# Tuning a minibinder for a DUF2442 protein

The target is a DUF2442 domain-containing protein from Cytophagales.

Target sequence: MSTSQTSKKKFDPIDSMIFQEGLRIQKLFFDLDLDLMLVVLNNKKVLKESISKFRLLKGATLEQLEQYKISRTGVHWPALDEDLSLRGFLKTAMLSSVHQENVVA

Starting minibinder, 69 residues: SSNMSPDEVFAFLSKLVIFYYSGGKKPTREELKKGFKNLLKFYEEQFSKEEIEEIYRRFDKELDDYFNQ

This is the structural model for those sequences.
Amino acid sequence: MSTSQTSKKKFDPIDSMIFQEGLRIQKLFFDLDLDLMLVVLNNKKVLKESISKFRLLKGATLEQLEQYKISRTGVHWPALDEDLSLRGFLKTAMLSSVHQENVVA
Amino acid sequence: SSNMSPDEVFAFLSKLVIFYYSGGKKPTREELKKGFKNLLKFYEEQFSKEEIEEIYRRFDKELDDYFNQ
Repeated sequence: MSTSQTSKKKFDPIDSMIFQEGLRIQKLFFDLDLDLMLVVLNNKKVLKESISKFRLLKGATLEQLEQYKISRTGVHWPALDEDLSLRGFLKTAMLSSVHQENVVA
Repeated sequence: SSNMSPDEVFAFLSKLVIFYYSGGKKPTREELKKGFKNLLKFYEEQFSKEEIEEIYRRFDKELDDYFNQ
């Protein structure tokens, strides 16, 4: 199977975790009342997201949300036409607190 | 538009390393140090020797806190 590295974006630490260390999405859980999607990884760590953050998932029934397919690099819902990347989940989790708050001064 | 500062690289890599290696089995200090070193290689050309040494020093302190030492 060929790789999809045609964009030539610089390989970074998140890419290393996914492609060299084999970090993958293992399973998703949803709670509509809490607007919560839990992304469980194969190392048993969990990333948290709001369902409503994703336009094509917003308003979906639980039955529709549960019809996802996991790939090596992410998860997609064929019926809802949504495709989310593990890289994206990790960037949100790991970089949201990295930005300096120097403006607060 | 600007590259991450040494402080930002430290914060990012320490969070990522601990997140990845603390899943399932409890990691050893050596596993976390090796993982951090491997990821820091992506940024070493951007920083001076002194900045790299400070990043490592901060990670050692982070590990002291993580292992409650």

The target's site combines greasy helical surfaces, around Pro13, Ile14, Met17 and Met94, with a strand-and-loop segment from Leu41 to Leu47. The binder lays its first helix across this site, while its second helix covers the area around target Pro13. All structures and changes in binding here are computed predictions, unconfirmed by measurement.

Each variant is made from, and compared with, the best design so far. Replacements are always in the binder.

## Pro27→Ala

Problem: Should Pro27→Ala be avoided?

Solution: Yes, predicted binding drops sharply. This loop proline has no steady contact with the target, yet the alanine variant cannot be placed confidently. Contacts don't explain the loss, though proline's rigidity may help shape the loop. Pro27 stays.

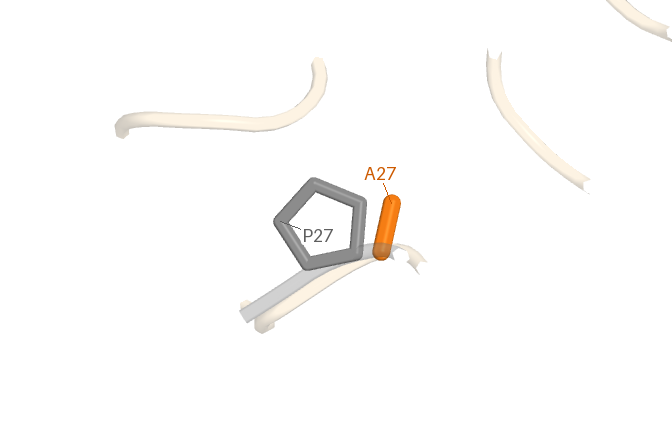
Pro27→Ala is laid onto the earlier pose, old side chain gray and new orange, with no target residue (blue in close-ups) near enough to draw. Here and below, any dashes link polar atoms that lie close in one sampled model; a bond that most other predictions lack is treated as absent in the text.

## Glu50→Lys

Problem: Is Glu50→Lys expected to enhance or reduce affinity?

Solution: It is expected to do neither. Neither side chain steadily touches the target from this spot in the third helix, which probably makes the charge reversal tolerable. Glu50 is retained.

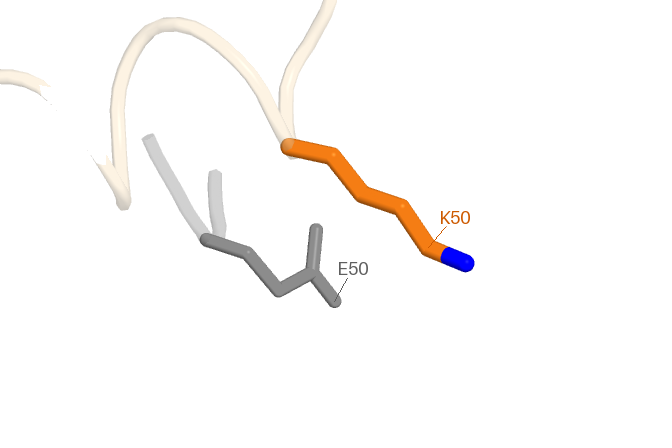
Glu50→Lys is shown with no target residue close enough to draw.

## Phe12→Trp

Problem: Is the Phe12→Trp variant predicted to bind more strongly?

Solution: No, it is predicted to bind far more weakly. In the first helix, Phe12 nestles against target Pro13, Ile14, Met94 and Leu95. Tryptophan leaves no reliable binding pose, suggesting that its larger ring system fits this hydrophobic patch poorly. Phe12 stays.

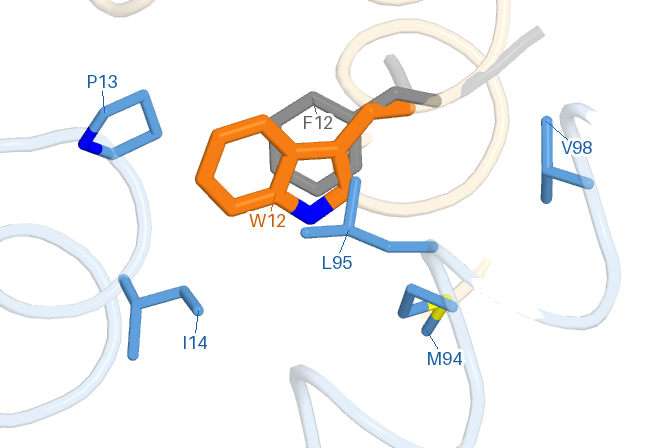
Phe12→Trp is shown with target Pro13, Ile14, Met94, Leu95 and Val98.

## Leu16→Ser

Problem: What happens to affinity when Leu16→Ser is introduced?

Solution: Predicted affinity falls steeply. Leu16, in the first helix, rests against target Pro13, Ile14, Met17 and Met94, and with serine the complex becomes uncertain. A small polar group probably cannot cover these oily side chains, so leucine remains.

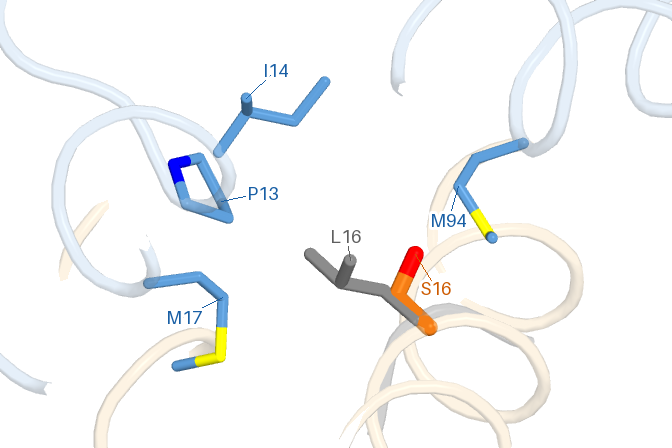
Leu16→Ser is laid onto the earlier pose beside target Pro13, Ile14, Met17 and Met94.

## Ser22→Gly

Problem: Which way does affinity move with Ser22→Gly?

Solution: Upward, in the prediction. Ser22, in the loop after the first helix, only grazes target Lys45. With glycine, the backbones of binder Gly22 and Phe19 both hydrogen-bond to that lysine, perhaps because the loop can turn more freely.

In exchange, binder Phe12 loses touch with target Pro13, and binder Tyr20 loses its hydrogen bonds to target Glu21 and Asn43. This variant becomes the best design so far.

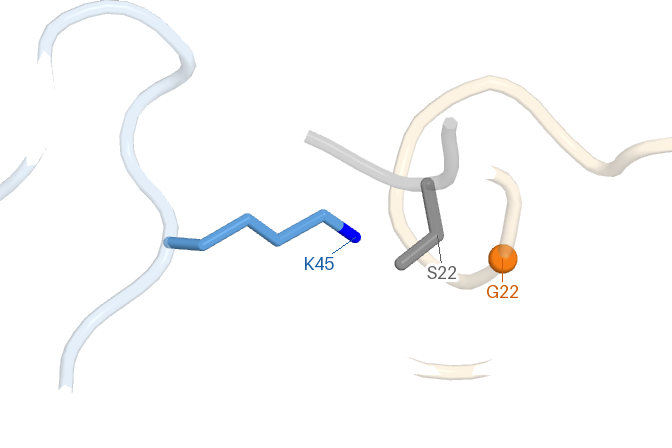
Ser22→Gly is shown beside target Lys45.

## Phe12→Leu

Problem: Is this binder improved by Phe12→Leu?

Solution: It appears not; predicted binding worsens greatly. Phe12 now contacts target Ile14, Met94 and Leu95, while the leucine variant finds no convincing pose. With both larger and smaller hydrophobic residues faring badly, the patch seems to prefer phenylalanine's shape, and Phe12 is kept.

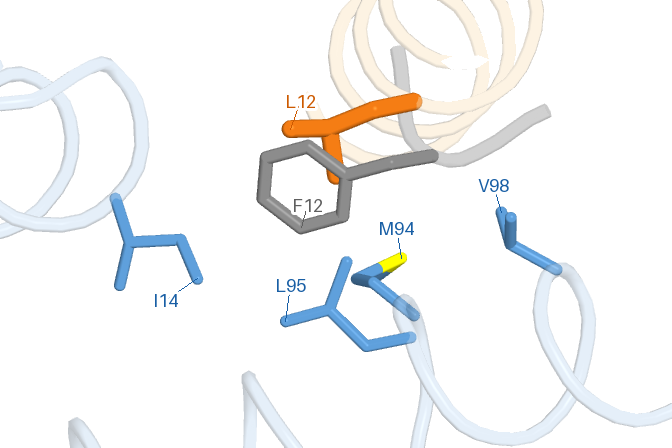
Phe12→Leu is shown with target Ile14, Met94, Leu95 and Val98.

## Tyr20→Phe

Problem: Should Tyr20→Phe be avoided?

Solution: Yes, computed binding drops. Near the end of the first helix, either ring lies against target Met17, Glu21 and Leu23. Only a hydroxyl is removed, and the unchanged contacts don't explain the decline. The replacement is dropped.

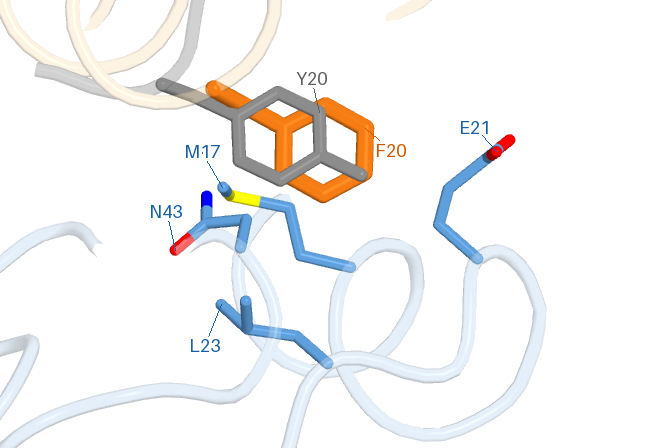
Tyr20→Phe is shown with target Met17, Glu21, Leu23 and Asn43.

## Tyr43→Glu

Problem: Is Tyr43→Glu expected to enhance or reduce affinity?

Solution: It is expected to reduce it greatly. Tyr43, in the second helix, leans on target Pro13, and glutamate leaves the binder's placement unresolved. Aromatic rings pair well with proline, an interaction that a charged carboxylate probably cannot reproduce. Tyr43 stays.

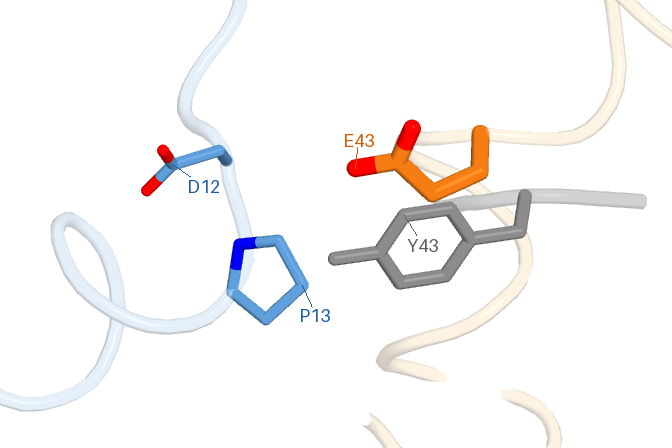
Tyr43→Glu is shown beside target Asp12 and Pro13.

## Lys15→Ser

Problem: Is the Lys15→Ser variant predicted to bind more strongly?

Solution: No, its predicted binding is much weaker. From the first helix, Lys15 lies along target Met94 and hydrogen-bonds to target Ser97. Serine is probably too short for either job, and no dependable pose emerges. Lysine remains.

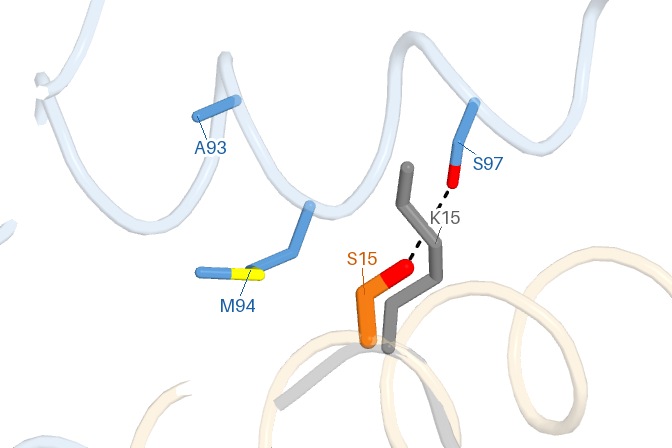
Lys15→Ser is shown with target Ala93, Met94 and Ser97.

## Gly23→Gln

Problem: What happens to affinity when Gly23→Gln is introduced?

Solution: Modelled affinity falls sharply. This loop glycine merely brushes target Lys45, so lost contact hardly explains why the glutamine variant lacks a trustworthy pose. The loop may need a backbone shape that favors glycine. Gly23 stays.

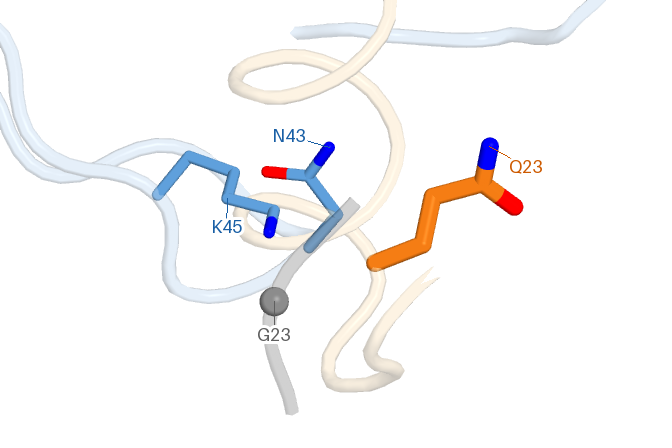
Gly23→Gln is laid onto the earlier pose near target Asn43 and Lys45.

## Tyr20→Val

Problem: Which way does affinity move with Tyr20→Val?

Solution: Predicted affinity moves upward. Valine keeps contact with target Met17 but gives up target Glu21 and Leu23. The backbones of binder Val20 and Phe19 now hydrogen-bond to target Asn43, while the bonds from binder Phe19 and Gly22 to target Lys45 disappear. Binder Phe12 also regains target Pro13, and binder Lys15 adds a hydrogen bond to the backbone of target Ala93.

Valine and phenylalanine both lack the hydroxyl, so the gain may come from shedding the bulky ring and letting the helix settle differently. Val20 joins Gly22 in the best design so far.

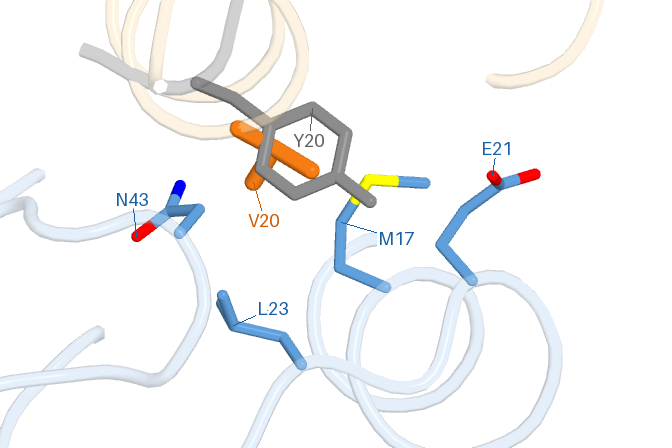
Tyr20→Val is shown with target Met17, Glu21, Leu23 and Asn43.

## Leu39→Phe

Problem: Is this binder improved by Leu39→Phe?

Solution: It appears not; computed binding is far worse. Leu39 reaches from the second helix to target Pro13 and Met17. Phenylalanine is also hydrophobic, but the pose becomes uncertain, possibly because its rigid ring crowds the space. Leucine is kept.

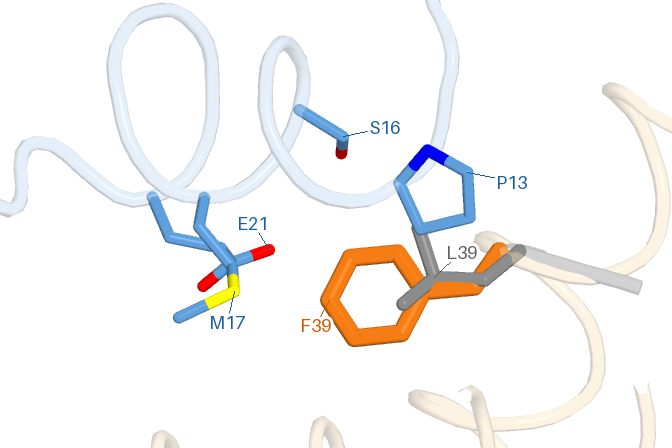
Leu39→Phe is shown with target Pro13, Ser16, Met17 and Glu21.

## Gly24→Asp

Problem: Should Gly24→Asp be avoided?

Solution: No, it boosts predicted binding. This loop position keeps its backbone-to-backbone hydrogen bond with target Asn43, and the new side chain settles against target Lys44. The added contact may help, as may the opposite charges. Asp24 is carried forward.

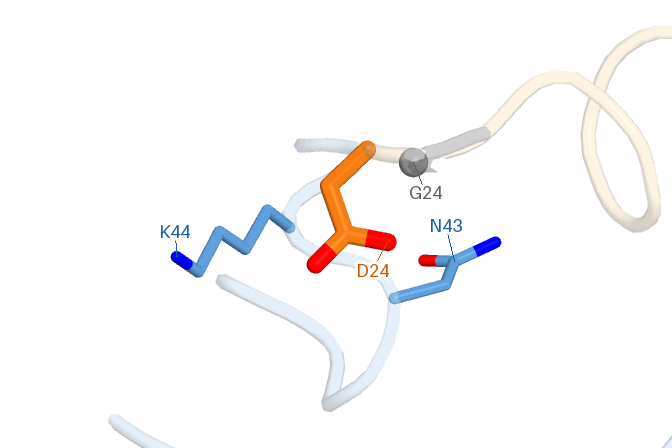
Gly24→Asp is shown beside target Asn43 and Lys44.

## Asp24→Tyr

Problem: Is Asp24→Tyr expected to enhance or reduce affinity?

Solution: Neither; expected affinity is about the same. Tyrosine preserves the backbone hydrogen bond and rests on target Asn43 instead of Lys44. This suggests that a negative charge is optional when another contact takes its place. Asp24 stays.

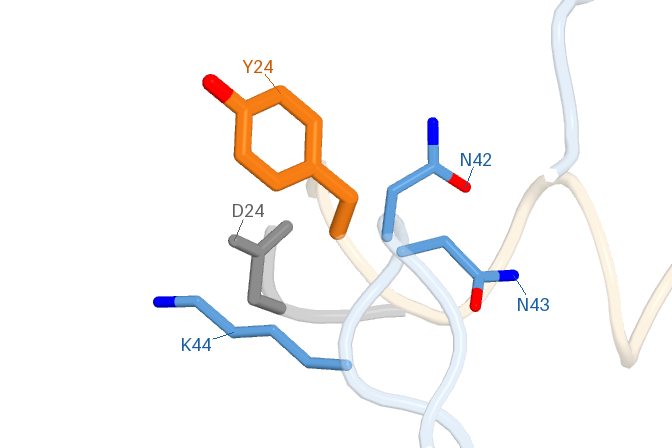
Asp24→Tyr is shown with target Asn42, Asn43 and Lys44.

## Leu39→Asp

Problem: Is the Leu39→Asp variant predicted to bind more strongly?

Solution: No, it is predicted to bind more weakly. Aspartate still touches target Pro13 but loses Met17, and binder Phe42 loses contact with target Ser16. Together with the larger setback from phenylalanine, this points to a preference for a medium-sized hydrophobic side chain. Leu39 remains.

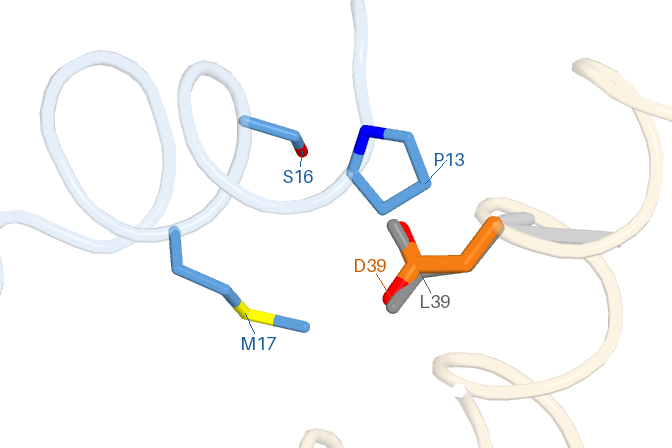
Leu39→Asp is shown with the old binder laid onto the new pose, beside target Pro13, Ser16 and Met17.

## Tyr21→Ala

Problem: What happens to affinity when Tyr21→Ala is introduced?

Solution: Predicted affinity falls. At the end of the first helix, Tyr21 presses against target Met17 and Glu21 and hydrogen-bonds to the latter. Alanine loses all of this, although its backbone and that of binder Phe19 gain hydrogen bonds to target Lys45.

Binder Phe19 and Asp24 also lose their bonds to target Asn43, and binder Leu16 parts from target Ile14. The tyrosine may therefore help position the whole helix, and it is retained.

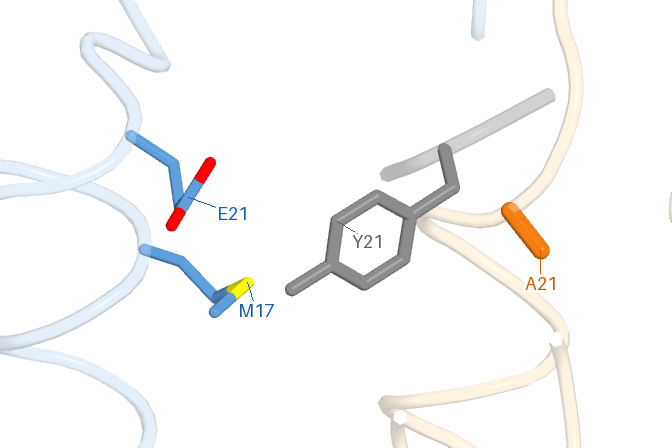
Tyr21→Ala is shown beside target Met17 and Glu21.

## The overall best design

The best design combines Tyr20→Val, Ser22→Gly and Gly24→Asp. It is predicted to bind far better than the starting design, and its interface is modelled with confidence.

Final sequence: SSNMSPDEVFAFLSKLVIFVYGGDKKPTREELKKGFKNLLKFYEEQFSKEEIEEIYRRFDKELDDYFNQ

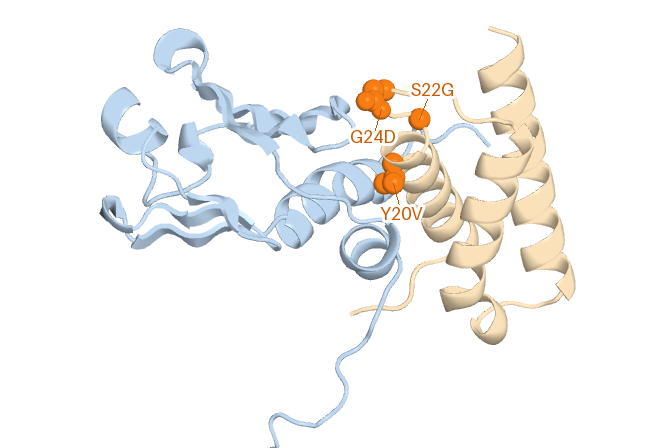
The final complex shows the target in pale blue and the binder in pale orange, with side chains that differ from the start as orange spheres.

## What this target wants from a binder

The predictions favor a closely fitted hydrophobic face. Binder Phe12 and Leu16 cover the patch around target Ile14 and Met94, while medium-sized Leu39 and aromatic Tyr43 meet target Pro13. Binder Phe19 and Phe42 also make broad contact, though neither is tested by replacement. At the edges, the binder's long Lys15 and aromatic Tyr21 combine packing with hydrogen bonds.

Where the binder's first helix runs into the loop, the predictions favor compact valine at 20, glycines at 22 and 23, and aspartate or tyrosine at 24, with backbone hydrogen bonds to target Asn43. They argue against resizing binder Phe12, putting a ring or a negative charge at 39, or trading Lys15, Leu16, Tyr21 or Tyr43 for smaller side chains. They also favor keeping binder Pro27, which seems to matter without any steady contact with the target.